# Substitutions in a nanobody modelled against a Chlamydiia acylphosphatase

The starting design is a 124-residue nanobody (VHH) that sets its three CDR loops against a helix and neighbouring strands of an acylphosphatase from Chlamydiia. All structures and changes in binding described here are computed, not measured. Residues are numbered sequentially along each chain, not by an antibody scheme.

Target: MIGNKHPLIEFHIIVTGRVQGVFFRAKTKDHADNLKLKGYVRNLSNGSVEICVIGEEIDTLLDALKKELLPVQIDEMKVLKRPLTKTYDDFTIKY

Starting design: QVQLQQSGGGLVQAGGSLRLSCAASGRFFGVLSLGWFRQAPGKEREFVGGIQGLTDRTTYADSVRGRFTISRDDAKATVYLQMNSLKPEDTAVYYCATDPRRSRPIRGPEDLIWGQGTQVTVSS

Computed backbone of the complex, before any changes:
Amino acid sequence: MIGNKHPLIEFHIIVTGRVQGVFFRAKTKDHADNLKLKGYVRNLSNGSVEICVIGEEIDTLLDALKKELLPVQIDEMKVLKRPLTKTYDDFTIKY
Amino acid sequence: QVQLQQSGGGLVQAGGSLRLSCAASGRFFGVLSLGWFRQAPGKEREFVGGIQGLTDRTTYADSVRGRFTISRDDAKATVYLQMNSLKPEDTAVYYCATDPRRSRPIRGPEDLIWGQGTQVTVSS
């Protein structure tokens, strides 16, 4: 841990729109795994999806998600940065 | 589809300040990267500075570093260019621009969606 050059930051991306019940979490995990990103994706009770992600190619993940086809329809993405508080060994779907 | 609407600009004396605004329509403002460019008469558009939506990291051309500041307001879906200590050589039409397909920082003019442009004139 000591000597890590990168800030210990995890990105939380809140995605709104028609994003639940349309395989969006599964598609997100596929992209994240291909990019070797760590974290999770989960549905929120208000109908949105939270993506927690750590790694180098997060902008590439965002680019892939922007290319979504119906039935997925993204209305908005908001980014929050938070201190990294735990380690993630892989990228998982939280239920 | 992203559309960019600019406002601000005008005539100001050397040493003065102006703030330009670029309001983005569309569904990805929260992760949108945006660049500011300018074009003086008879010259090509040149990069002024940019902000990456993912990280809020800003970059600036050497000619404006320390004088210009880029910020954004997510609630208004707007990016600002605050221009201080203006010089006559800052006179140009200023453009904001974005790449709707890529979240990487904006640096060059290729394949961008452009705002309509705002004239800035710095006298004396």

In CDR1, R27 reaches the target's I74 and D75, while F28 and V31 lie on either side of a shared partner, the target's M77. In CDR2, L54 rests among the target's F11, I58, D59, L62 and V79, and T55 meets its F11 and K81. From CDR3, S103 hydrogen-bonds to D63 and K66 on the target's helix.

## CDR2 at the helix and strands

With Q52H, predicted affinity is higher than for the starting design. The glutamine in CDR2 only grazes the target's D59, whereas the histidine forms a hydrogen bond to it, and the binder's L54 gives up its own contact with D59. A histidine ring can donate a hydrogen bond to a carboxylate and is less flexible than glutamine, which may account for the gain. Q52H is carried forward in the best design so far.

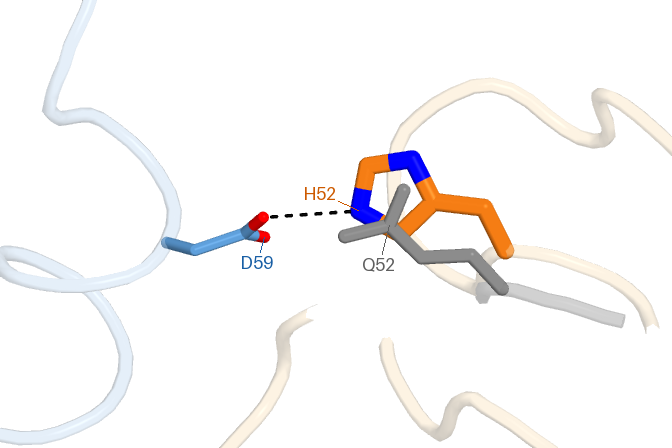
Q52H beside the target's D59, with the old side chain in gray, the new one in orange and target residues in blue. Each close-up shows one of several predicted models, with close polar atoms joined by dashes; the discussion ignores those that don't recur across predictions.

L54F ranks far lower than the best design so far. The leucine nestles against the target's F11, I58 and V79, and phenylalanine keeps these partners while also reaching D59 and L62. Touching more of the target does not help here, perhaps because the rigid ring crowds a hydrophobic site that leucine already fills.

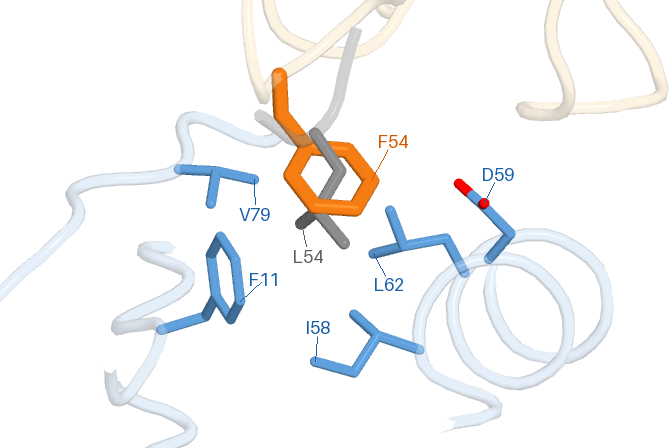
L54F with the target's F11, I58, D59, L62 and V79.

## The nonpolar contacts of CDR1 and CDR2

F28A is predicted to weaken binding greatly. In CDR1, the phenylalanine lies against the target's K66, I74 and M77, whose carbon-rich side chains offer a nonpolar bed for a ring. The alanine mutant has no reliable placement on the target, plausibly because a methyl group leaves that bed uncovered.

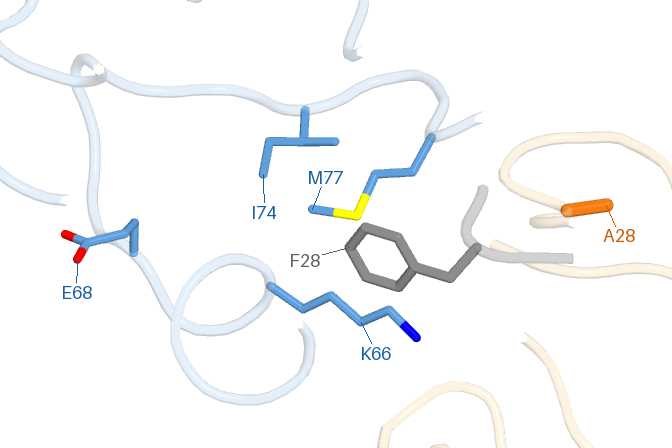
F28A with the target's K66, E68, I74 and M77.

F28R comes out far behind in the prediction, and its binding mode is uncertain. Arginine has the length that alanine lacks, but it would put a flexible, positively charged group near the target's K66 and the nonpolar I74 and M77. Length alone seems a poor replacement for the ring.

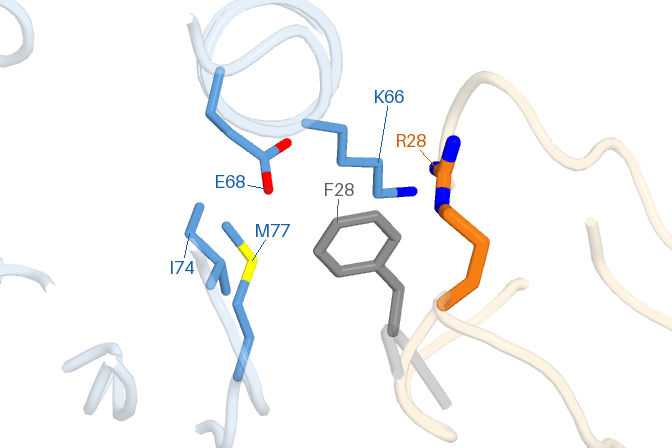
F28R laid onto the earlier design's pose, with the target's K66, E68, I74 and M77.

For T55N in CDR2, predicted affinity is much lower. The threonine touches the target's F11 and makes a backbone hydrogen bond with its K81. Asparagine could offer the same backbone bond, yet no dependable complex emerges. Its larger, polar amide may sit badly beside the ring of F11.

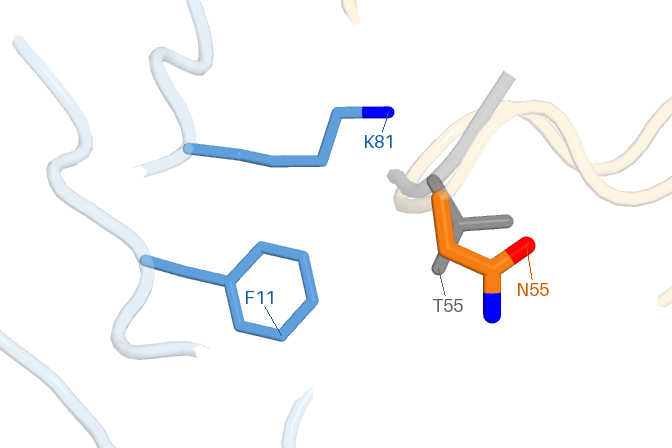
T55N with the target's F11 and K81.

F28I ranks far below the best design so far. Isoleucine is hydrophobic, but the contacts with the target's K66, I74 and M77 give way to an unresolved pose. Branching close to the backbone, it probably cannot cover the surface that the flat ring does.

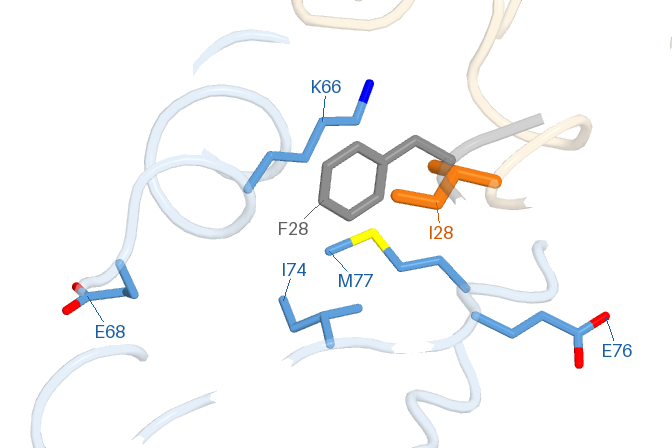
F28I with the target's K66, E68, I74, E76 and M77.

With F28L, binding is predicted to weaken sharply, and again the nanobody cannot be placed with assurance. Leucine branches farther out than isoleucine and is a common stand-in for phenylalanine. That neither serves suggests this patch of the target needs the ring's shape as well as a nonpolar side chain.

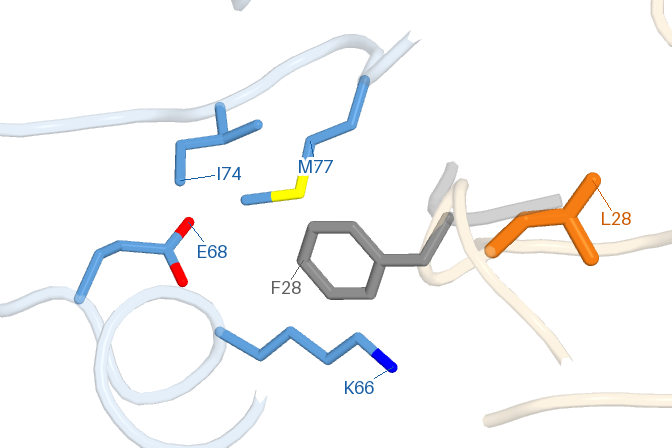
F28L laid onto the earlier design's pose, with the target's K66, E68, I74 and M77.

V31L in CDR1 falls far behind in the prediction. The valine sits against the target's L62 and M77, while the leucine mutant yields no trustworthy arrangement. Both side chains are hydrophobic, so the likely problem is fit: the extra carbon may hold the loop away from the target.

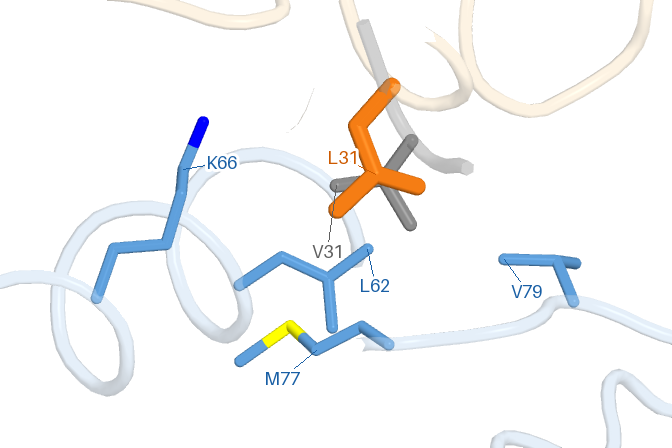
V31L with the target's L62, K66, M77 and V79.

T55S ranks higher than the best design so far. Serine keeps both the contact with the target's F11 and the backbone hydrogen bond with K81, so the contacts do not explain the gain. Taken with T55N, it suggests a tight spot that suits a small side chain. T55S joins Q52H in the best design so far, on which the next mutants are built.

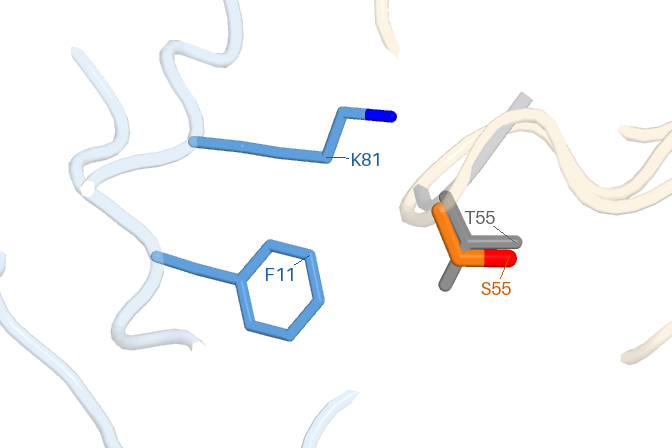
T55S with the target's F11 and K81.

L54F, now next to S55, gives a much lower predicted affinity. The leucine still rests on the target's F11, I58 and V79, but this time the phenylalanine mutant has no well-defined pose. Trimming the neighbouring residue apparently does not make room for the ring.

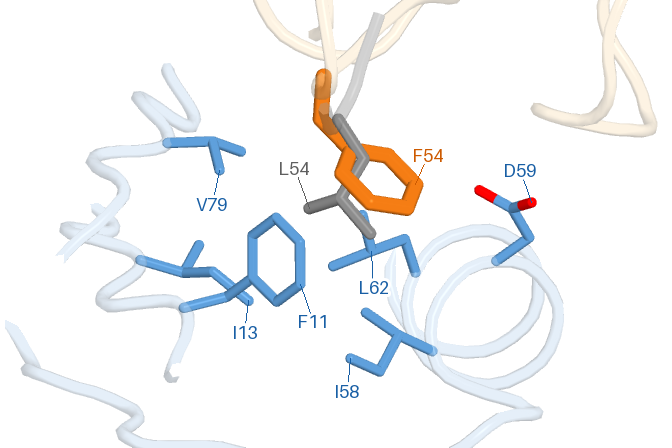
L54F with the target's F11, I13, I58, D59, L62 and V79.

Repeated with S55 in place, F28I comes out well behind in the prediction. The packing against the target's K66, I74 and M77 is again replaced by an uncertain placement. The change in CDR2 does not seem to ease CDR1's dependence on the ring.

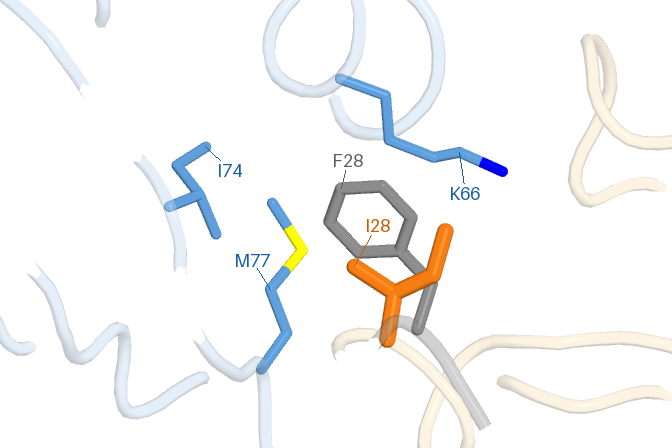
F28I with the target's K66, I74 and M77.

## CDR3 against the helix

S103Q is predicted to weaken binding by a wide margin. The serine lies close to the target's D59 and L62, makes a backbone hydrogen bond with D63, and also hydrogen-bonds to D63 and K66 through its side chain. With glutamine, the complex cannot be modelled convincingly. A short hydroxyl can donate to an aspartate and accept from a lysine at close range, and the longer amide probably overshoots both.

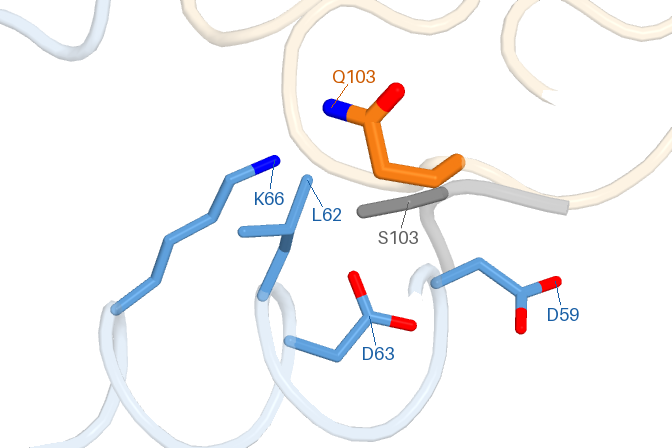
S103Q with the target's D59, L62, D63 and K66.

## CDR1 around the target's I74

F28Y ranks lower than the best design so far, by less than the earlier substitutions at this position. Tyrosine preserves the pose and the contacts with the target's K66, I74 and M77, which supports the idea that an aromatic ring matters. The contacts do not show why it trails, though the added hydroxyl may be costly to bury without a partner.

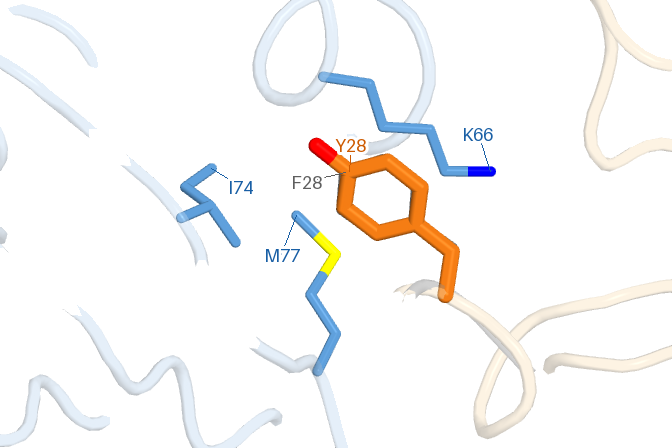
F28Y with the target's K66, I74 and M77.

Predicted affinity is far lower with F28P, and no firm binding mode is found. Proline's small aliphatic ring is unlikely to span the target's K66, I74 and M77 as phenylalanine does. It also restricts the backbone and could reshape CDR1.

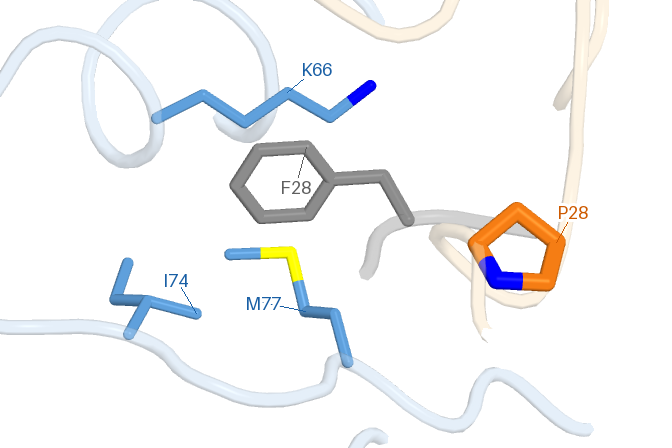
F28P with the target's K66, I74 and M77.

F28R, tried again in the design carrying S55, ranks much lower. As before, the ring's contacts with the target's K66, I74 and M77 have no reliable counterpart in the mutant. A positive charge appears unsuited to this patch with either residue at binder position 55.

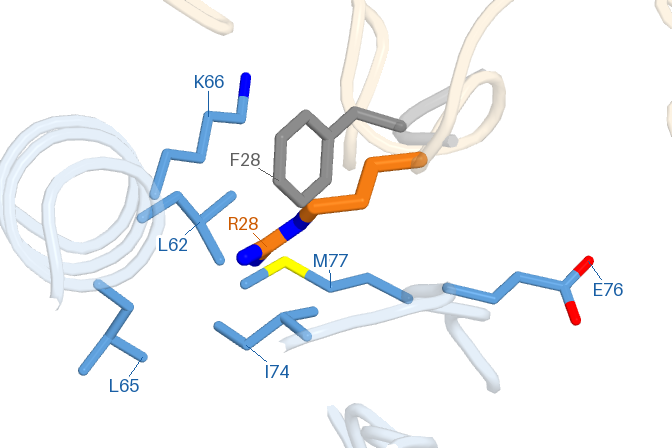
F28R laid onto the earlier design's pose, with the target's L62, L65, K66, I74, E76 and M77.

R27Y trails far behind in the prediction. The arginine hydrogen-bonds to the backbone of the target's I74 and lies along D75, while the tyrosine mutant's position on the target is left in doubt. A long, positive side chain suits a backbone carbonyl next to an aspartate, and a neutral ring probably cannot match its reach or charge.

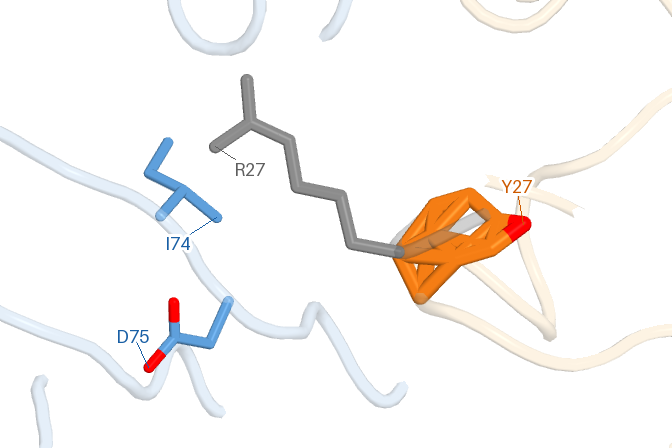
R27Y with the target's I74 and D75.

## The flanks of CDR3

P105N is predicted to weaken binding substantially. The proline only brushes the target's D59, yet the asparagine mutant has no dependable pose. So light a contact hardly explains the loss. Proline may instead stiffen CDR3 and help hold the binder's S103 against the helix.

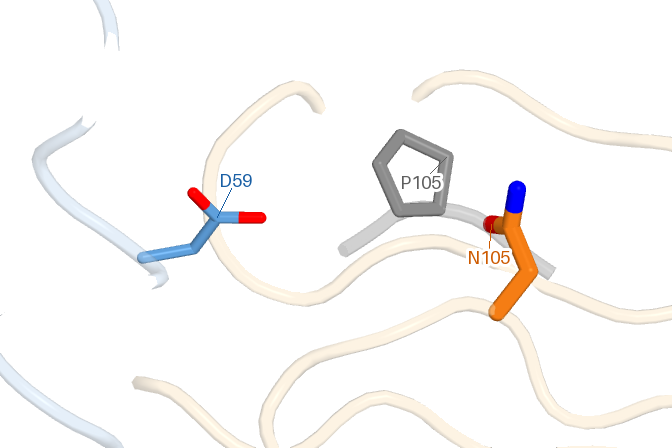
P105N with the target's D59.

With D99S, predicted affinity is much lower. Neither the aspartate nor the serine keeps up a contact with the target, so the interface offers no direct explanation. The aspartate may support the shape of CDR3 from within the nanobody.

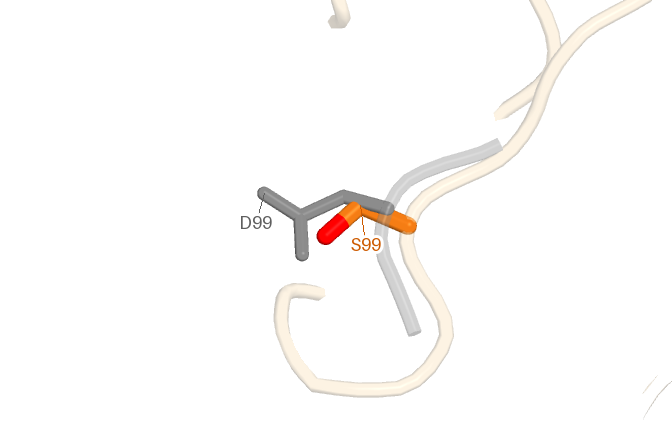
D99S with the old binder laid onto the new pose, and no target residue close enough to be drawn.

## The resulting complex

The best design overall is Q52H+T55S, which ranks far higher than the starting design, with a moderately confident predicted interface.

Final design: QVQLQQSGGGLVQAGGSLRLSCAASGRFFGVLSLGWFRQAPGKEREFVGGIHGLSDRTTYADSVRGRFTISRDDAKATVYLQMNSLKPEDTAVYYCATDPRRSRPIRGPEDLIWGQGTQVTVSS

The binder's H52 both hydrogen-bonds to and rests against the target's D59. Its unchanged D56 forms a salt bridge with the target's K81, a contact not seen at the start and not traceable to either substitution alone.

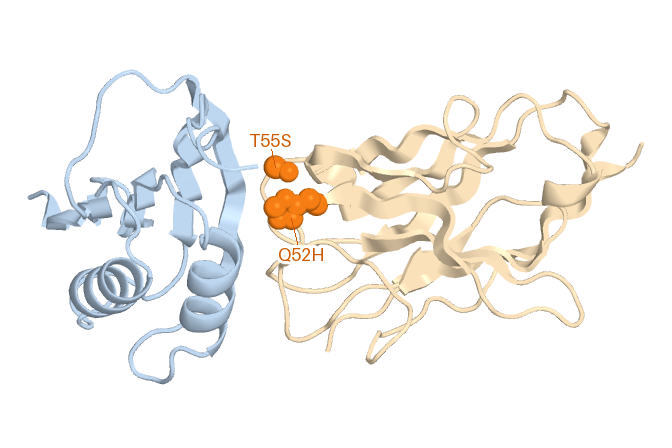
The whole final complex, with the target in pale blue, the binder in pale orange and the side chains that differ from the start as orange spheres.

## What this target wants from a binder

The predictions favor closely fitted nonpolar side chains bordered by polar contacts. The target's K66, I74 and M77 call for an aromatic ring at binder position 28, with phenylalanine ahead of tyrosine. Valine at 31 suits the target's L62 and M77, and leucine at 54 suits its F11, I58 and V79.

Around these, the predictions favor histidine at 52 as a hydrogen-bond partner for the target's D59, a small serine at 55 beside its F11 and K81, and serine at 103 between its D63 and K66. Arginine at 27 is preferred to tyrosine by the target's I74 backbone and D75.

They argue against non-aromatic residues at 28 and against the larger side chains tried at 31, 54, 55 and 103, even where the chemistry is similar. They also favor keeping the binder's D99 and P105, which make little or no contact but may hold CDR3 in shape.